Nanobody substitutions against a spore coat protein U/FanG domain

The target is a spore coat protein U/FanG domain-containing protein from Rhodanobacteraceae.

Target sequence: MLAIAPLHAATCSLSVQPLAFGNYDFQSSQDLESVGHVIVTCDVSSSFTIALSPGNGSFAVRSMQNGAHQLFYNLYTDPTRTMVWGDGSGGSTVVGDSGIEVDRAVYGSVPAGQNPYIGVYNDAITVTLSF

Starting nanobody: QVQLVESGGGVVQTGDSLMLSCTVSGHIFGIYLMGWFRQTPRKQREFVAAIRYRSGDTIYGNSVKGRFTVSRDNAKNMVYLRMNSLKPEDTAVYFCAVKTSSGFGDGVPPPKVYWGQGTQVTVSS

Co-folded model of the target and the binder:
Amino acid sequence: MLAIAPLHAATCSLSVQPLAFGNYDFQSSQDLESVGHVIVTCDVSSSFTIALSPGNGSFAVRSMQNGAHQLFYNLYTDPTRTMVWGDGSGGSTVVGDSGIEVDRAVYGSVPAGQNPYIGVYNDAITVTLSF
Amino acid sequence: QVQLVESGGGVVQTGDSLMLSCTVSGHIFGIYLMGWFRQTPRKQREFVAAIRYRSGDTIYGNSVKGRFTVSRDNAKNMVYLRMNSLKPEDTAVYFCAVKTSSGFGDGVPPPKVYWGQGTQVTVSS
């Protein structure tokens, strides 16, 4: 029996270049900005969505933690940091794209005007690829 | 009270140019950026171009860089998008947006984005 190959579901892998904001100067009037990347590589051209979790906090206001101390930030789909990248809920945008190799920049901002306790702040964001 | 109104949309052919205008009325305190986004029915809203209110510095999305030019006239509270070398892929509803300054300090209001109603641009082959 000559088998017709079954319709193959796309096989995609996910690679991330994380955001690092560097040092926050509490005296600066400028937001502290950084750029990360989510890279999706597929064996055949595929259509998908890429969602980011809210991390610590909410899509409206994400926070990095240093113990009990917070430093507020957010992640955006665009270089003007206008549209919050999330899962489509809570006012956030989910990102749709297609292709074999898709590189999407993640635009981060730590707004000026905060006075955080000295220390190292971080957050963990889950990236979900859906077809 | 605050109103953003786009105009200049229409049906054009591949390779044509078109200029969109956006009139900003009402009081917006702390304008940081003025710009343009676009959306097709099955996709999320995509960044097109923006201009910093004070400095006039411009930012462009990768798909429009070199073809589109954003400008503004602060005295008239207007922002413009000149679109050259239009392609069918540029077909979308184009939205004007104004973003205020952000900050998470004591007494600092959260950032706010004002959106227009949108104007349709259709590029036929």
């Amino acid at each position: 029996m000559l088998a017709i190959a079954p319709l193959h579901a796309a096989t995609c892998s996910l690679s991330v270049q994380p955001l690092a904001f560097g040092n926050y100067d509490f005296q600066s009037s400028q937001d502290l900005e950084s750029v990360g990347h989510v890279i999706v590589t597929c064996d055949v051209s595929s259509s998908f969505t890429i969602a980011l979790s809210p991390g610590n906090g909410s899509f409206a206001v994400r926070s990095m933690q240093n113990g009990a101390h917070q430093l507020f930030y957010n992640l955006y789909t665009d270089p003007t940091r206008t549209m919050v990248w999330g899962d489509g809920s809570g006012g956030s945008t989910v990102v749709g794209d297609s292709g074999i190799e898709v590189d999407r920049a993640v635009y981060g901002s730590v707004p000026a005007g905060q006075n955080p306790y000295i220390g190292v702040y971080n957050d963990a964001i889950t990236v979900t690829l859906s077809f | 009270q605050v109103q953003l109104v786009e105009s200049g949309g229409g049906v054009v052919q591949t390779g044509d140019s078109l200029m969109l205008s956006c009139t900003v009325s009402g009081h917006i305190f702390g304008i940081y950026l003025m710009g343009w986004f676009r959306q097709t029915p099955r996709k999320q809203r995509e960044f097109v171009a923006a201009i910093r209110y004070r400095s006039g510095d411009t930012i462009y999305g990768n798909s429009v860089k070199g073809r589109f030019t954003v400008s503004r006239d602060n005295a008239k509270n207007m922002v413009y998008l000149r679109m050259n070398s239009l392609k069918p892929e540029d077909t979308a509803v184009y939205f004007c947006a104004v973003k205020t300054s952000s900050g998470f300090g004591d007494g600092v209001p959260p950032p706010k984005v004002y959106w227009g109603q949108g104007t349709q641009v259709t590029v036929s082959s």

The site is mostly loops, including target residues Asp31, Val61, Asp78 to Met83 and Pro111 to Gln114, with strands contributing Phe72, Val95 and Gly96. Numbering is sequential along each chain, and residues belong to the binder unless marked as the target's. Every structure and binding outcome here is a computational prediction, not a measurement. The starting nanobody is the first lead.

1. L33G and S102G replace CDR1 Leu33, which rests against target Thr80, and CDR3 Ser102, which hydrogen-bonds to target Asp31. Provided both are present, the binder's hold is predicted to loosen sharply. Both interactions disappear, as does Lys99's hydrogen bond to the backbone of target Thr80. A new salt bridge from Arg52 to target Glu33 apparently cannot compensate for the missing side chains.

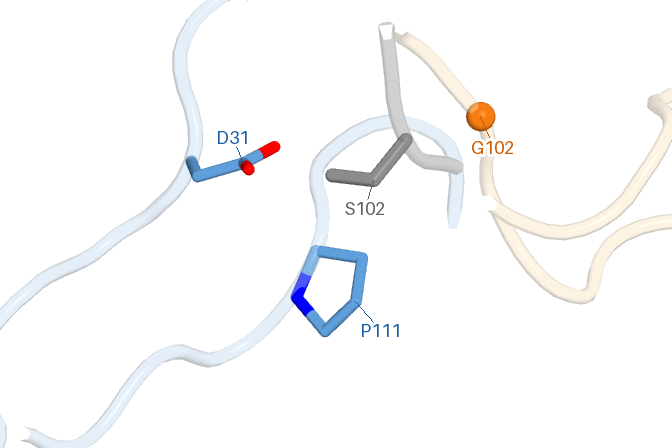
S102G near target Asp31 and Pro111, with the old side chain gray, the new one orange and target residues blue. Each close-up shows one of several predicted models, with close polar atoms joined by dashes; only those that persist from model to model count as bonds in the text.

2. S102N and G103S alter the serine bonded to target Asp31 and a glycine grazing target Pro111 and Ala112. For this variant, predicted affinity holds steady, and the lead stays. Asn102 only brushes target Asp31 and Pro111, while Ser103 makes no lasting contact, suggesting that the serine's hydrogen bond is dispensable here.

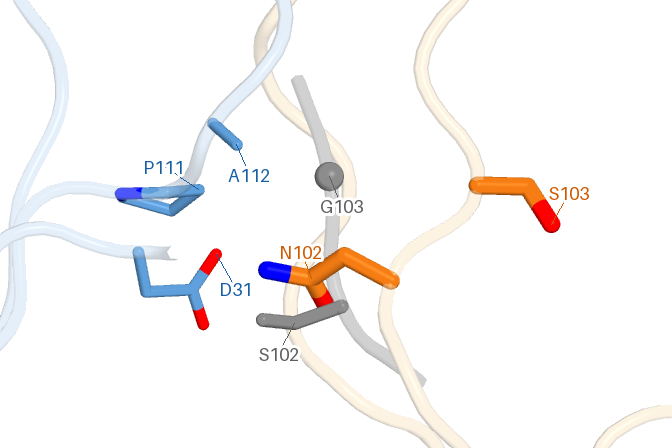
S102N and G103S near target Asp31, Pro111 and Ala112.

3. Y32L, I59V and V113W change Tyr32, which grazes target Glu33, CDR2 Ile59, against target Pro79, and CDR3 Val113, against target Thr82. Predicted binding verdict: greatly worsened. No reliable placement of the binder emerges. Tryptophan may be too bulky at 113, but the three effects cannot be separated.

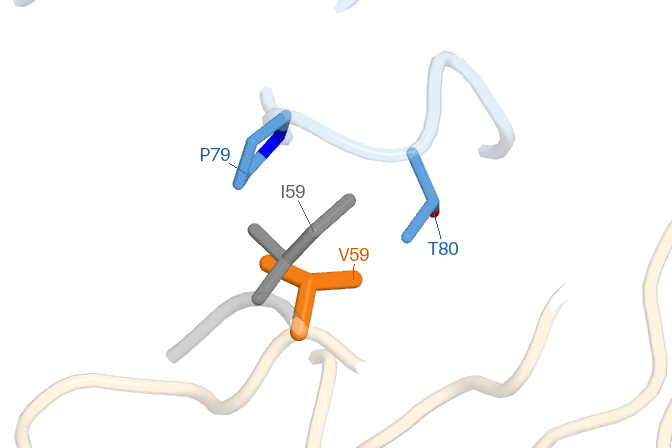
I59V near target Pro79 and Thr80.

4. G103P and F104I replace the glycine skimming target Pro111 and Ala112 and the phenylalanine lying against target Val61, Phe72, Pro111 and Gln114. With both present, the modelled hold is about the same, so neither is kept. Neither new residue engages the target, and Ser102 loses its hydrogen bond. Val108 now meets target Phe72, perhaps standing in for the lost ring.

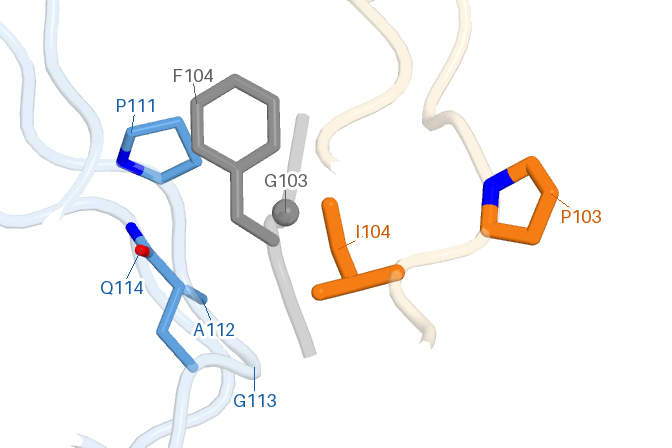
F104I and G103P near target Pro111 to Gln114, with the old binder laid onto the new pose.

5. R54S in CDR2 and V108M and P109R in CDR3 change residues with no stable target contact. For this variant, predicted affinity improves, and it becomes the current lead. Met108 reaches target Phe72, while Ser54 and Arg109 remain unengaged. Methionine's longer, flexible side chain suits an aromatic surface and plausibly helps, though it is not tested alone.

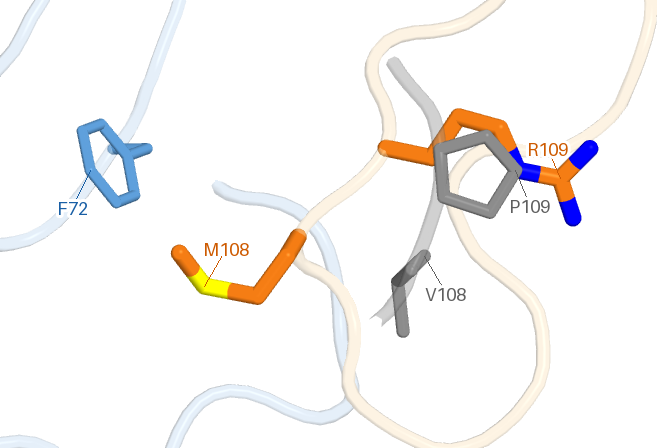
V108M and P109R with target Phe72, the old binder laid onto the new pose.

6. L33P, G107A and P110V replace Leu33, against target Thr80, the unengaged Gly107, and Pro110, against target Val61. Computed binding verdict: much worsened. The pose shifts, Pro33 loses target Thr80 and Met108 leaves target Phe72. Val110 keeps its predecessor's contact and Ala107 makes none. Proline may distort the backbone at 33 as well as removing leucine's reach.

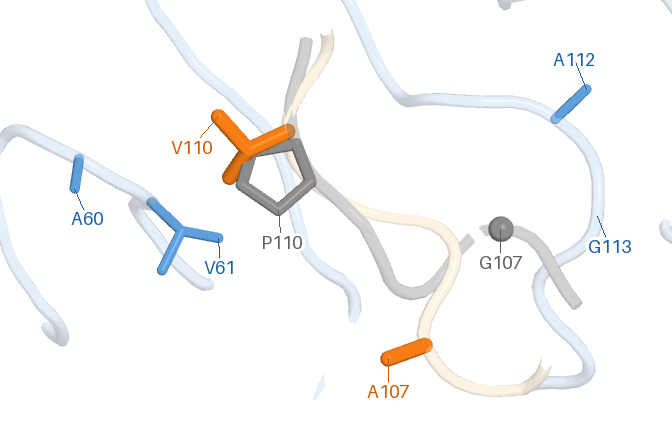
P110V and G107A near target Ala60, Val61, Ala112 and Gly113.

7. K99F and V113P alter CDR3 Lys99, which hydrogen-bonds to the backbone of target Thr80 and Arg81, and Val113, against target Thr82. Provided both are present, the hold is expected to loosen greatly. The complex cannot be modelled with confidence. Phenylalanine cannot supply lysine's hydrogen bonds, and proline may strain the loop's base.

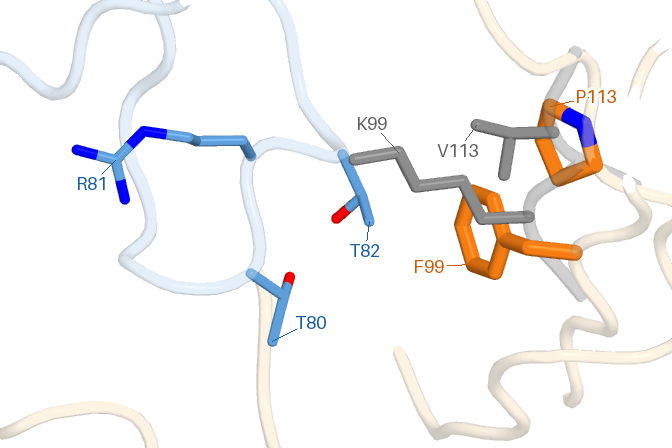
K99F and V113P near target Thr80, Arg81 and Thr82.

8. G107F and V113T change the unengaged glycine and the valine against target Thr82. For this variant, predicted affinity declines steeply. Phe107 meets target Pro111 and Gln114, and Thr113 still touches target Thr82, but Pro110 leaves target Val61. The contacts do little to explain so large a drop; the loop may need glycine's flexibility.

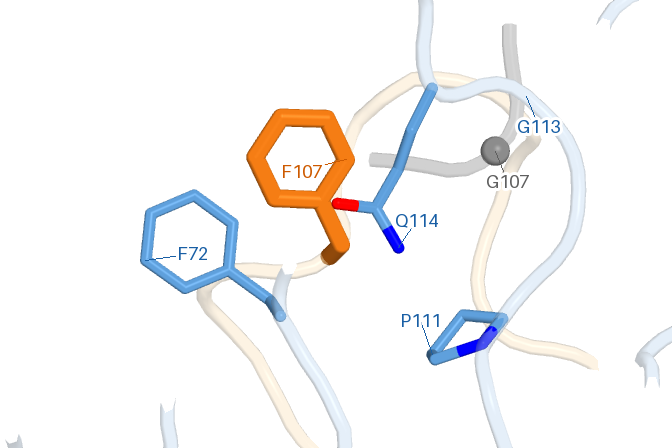
G107F near target Phe72, Pro111, Gly113 and Gln114, with the old binder laid onto the new pose.

9. G30N and P110L replace a CDR1 glycine with no regular contact and the proline against target Val61. Predicted binding verdict: improved, making this the current lead. Leu110 covers target Ala60 as well as Val61, while Asn30 stays unengaged. A longer hydrophobic side chain probably suits this nonpolar patch, although Asn30 could contribute indirectly.

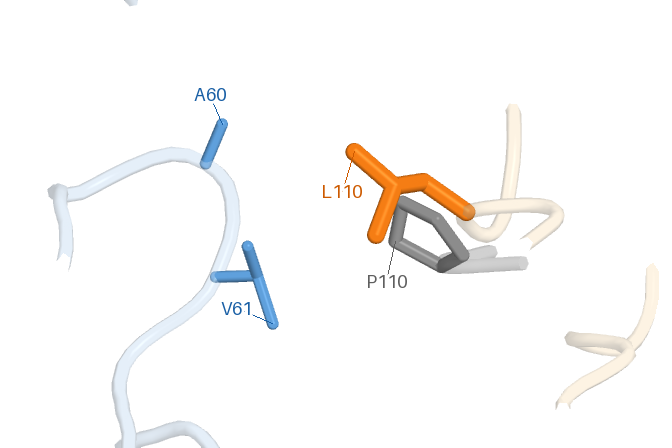
P110L near target Ala60 and Val61.

10. I59S and K99R change the isoleucine against target Pro79 and the lysine bonded to the backbone of target Thr80 and Arg81. With both present, the modelled hold loosens sharply. Ser59 gives up target Pro79 and only grazes Thr80, while Arg99 bonds to target Arg81 alone. Lost nonpolar contact and altered hydrogen-bond geometry may both matter, even with the positive charge preserved.

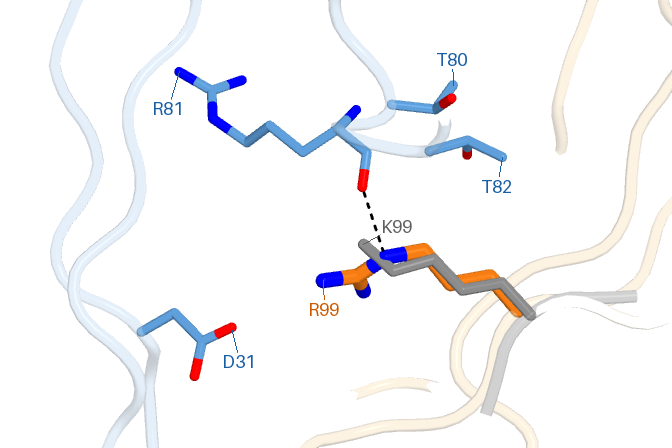
K99R near target Asp31, Thr80, Arg81 and Thr82.

11. F104I and L110E replace Phe104, against target Phe72, Pro111 and Gln114, and Leu110, against target Ala60 and Val61. For this variant, predicted affinity declines. Ile104 is unengaged and Glu110 just brushes target Val61, although Ser102 regains its bond to target Asp31. Since F104I is tolerated in variant 4, charge on the nonpolar patch is the likelier cause.

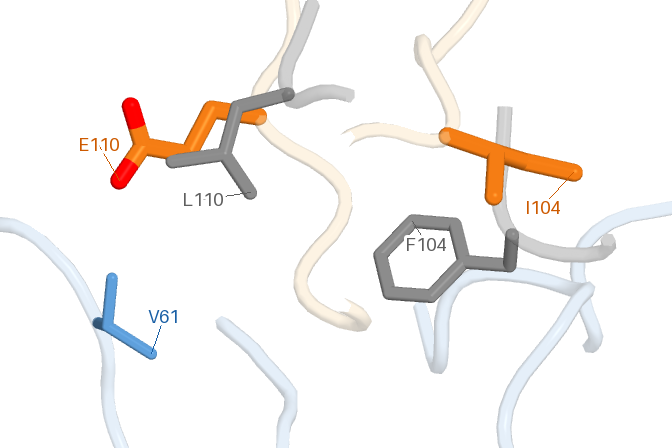
F104I and L110E with target Val61, the old binder laid onto the new pose.

12. K99H and F104S alter the lysine bonded to the backbone of target Thr80 and Arg81 and the ring against target Phe72, Pro111 and Gln114. Computed binding verdict: greatly worsened. His99 bonds to target Thr82 instead, Ser104 makes no lasting contact, and Leu110 leaves target Ala60. Histidine is probably too short to reproduce lysine's interactions.

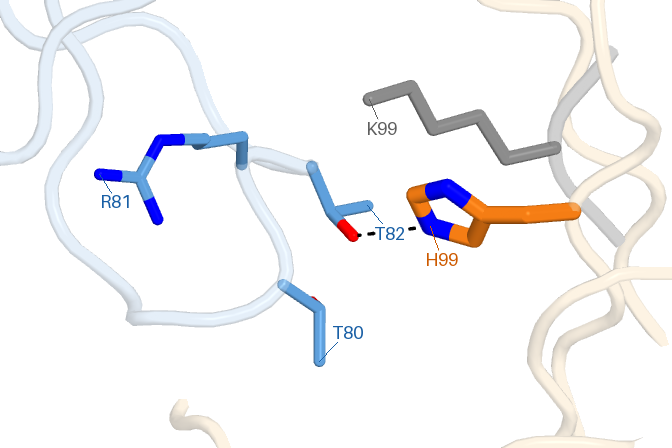
K99H near target Thr80, Arg81 and Thr82.

13. R52K and F104T change an unengaged CDR2 arginine and, again, the ring against target Phe72, Pro111 and Gln114. Provided both are present, the hold is predicted to tighten, and this becomes the current lead. Lys52 is unengaged and Thr104 merely skims target Gly113. Met108 leaves target Val61 but gains target Gln114 and a backbone-to-backbone hydrogen bond with target Gly113. Ser102 bonds to target Asp31 again, while Leu110 loses target Ala60. The loop may settle more favorably, though ring removal brings no gain in variants 4, 11 and 12.

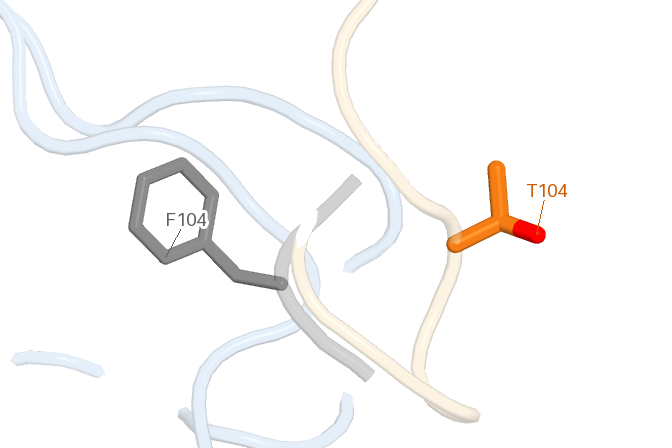
F104T, with no target residue close enough to be drawn.

14. S102W, G103V and V113N replace Ser102, which bonds to target Asp31 and touches target Pro111 and Ala112, Gly103, grazing target Ala112 and Gly113, and Val113, against target Thr82. For this variant, predicted affinity declines. Trp102 spreads across target Val61, Phe72 to Asn74 and Pro111, Val103 is unengaged, and Asn113 bonds to the backbone of target Thr82. Met108 loses its backbone bond and Phe47 leaves target Asp78, so the new contacts may come at the expense of better ones.

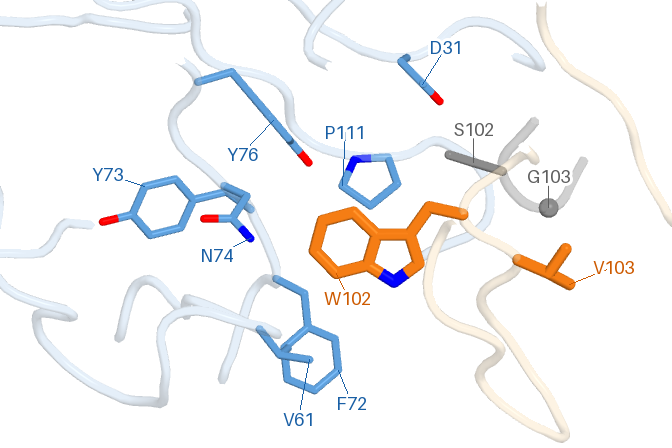
S102W and G103V near target Asp31, Val61, Phe72, Tyr73, Asn74 and Pro111.

15. K99Q and G107N change the lysine bonded to the backbone of target Thr80 and Arg81 and a glycine now grazing target Gly113. Predicted binding verdict: much worsened. Gln99 retains those bonds and adds target Thr82, but Asn107 is unengaged, and the bonds from Gln44 to target Gly96 and Met108 to target Gly113 vanish. Losing lysine's charge or glycine's flexibility could be responsible.

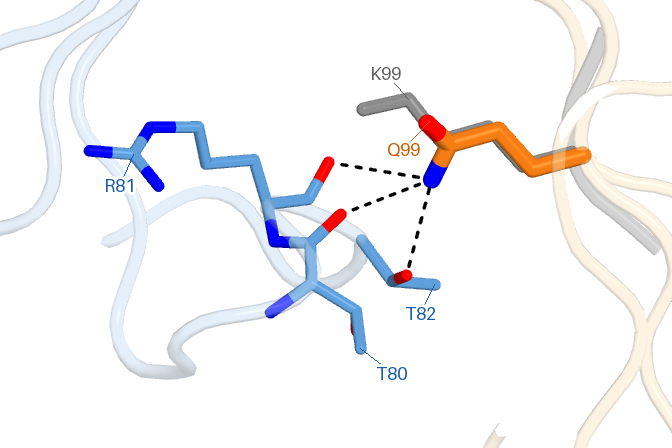
K99Q near target Thr80, Arg81 and Thr82.

16. G103D and G107L replace the glycine skimming target Ala112 and Gly113 and the one skimming target Gly113. With both present, the computed hold loosens. Neither new side chain engages, and Met108 loses both its backbone bond to target Gly113 and its contact with target Gln114. The added bulk may keep the loop from lying close.

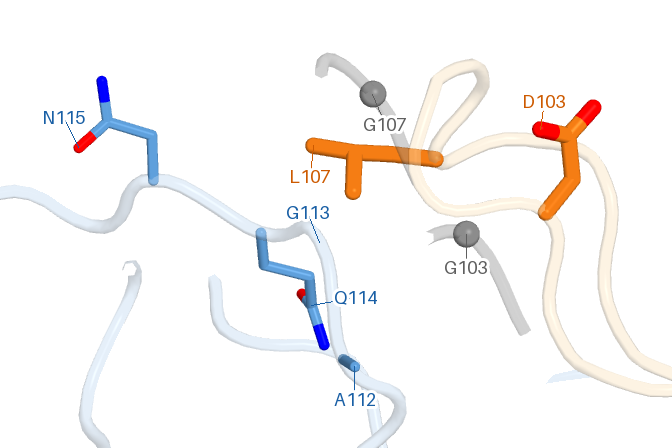
G103D and G107L near target Ala112 to Asn115.

Variant 13 is the best design, carrying G30N, R52K, R54S, F104T, V108M, P109R and P110L. Its interface is modelled with confidence, and its predicted binding is far better than the starting nanobody's.

Final sequence: QVQLVESGGGVVQTGDSLMLSCTVSGHIFNIYLMGWFRQTPRKQREFVAAIKYSSGDTIYGNSVKGRFTVSRDNAKNMVYLRMNSLKPEDTAVYFCAVKTSSGTGDGMRLPKVYWGQGTQVTVSS

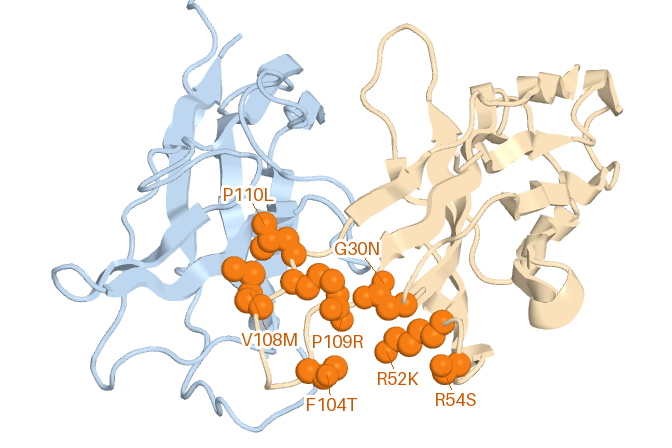
The final complex, with the target pale blue, the binder pale orange and side chains that differ from the start as orange spheres.

The predictions favor hydrophobic side chains around the target's Asp78 to Met83 loop: Leu33, Ile59 and Val113, alongside framework Phe37, Phe47 and Trp115. Lys99 supplies hydrogen bonds to that loop's backbone. Framework Arg45 lies against target Met83, and Gln44 bonds to target Gly96; the framework contacts are never varied.

In CDR3, the predictions favor long nonpolar side chains, with Met108 against target Phe72 and Gln114 and Leu110 against target Val61. A small polar residue suits 102, position 104 need not be aromatic, and glycine is preferred at 107. They disfavor charge at 110, tryptophan at 102, and the replacements tried at 33, 59, 99, 107 and 113. Because substitutions always come in groups, each single-position preference remains an inference.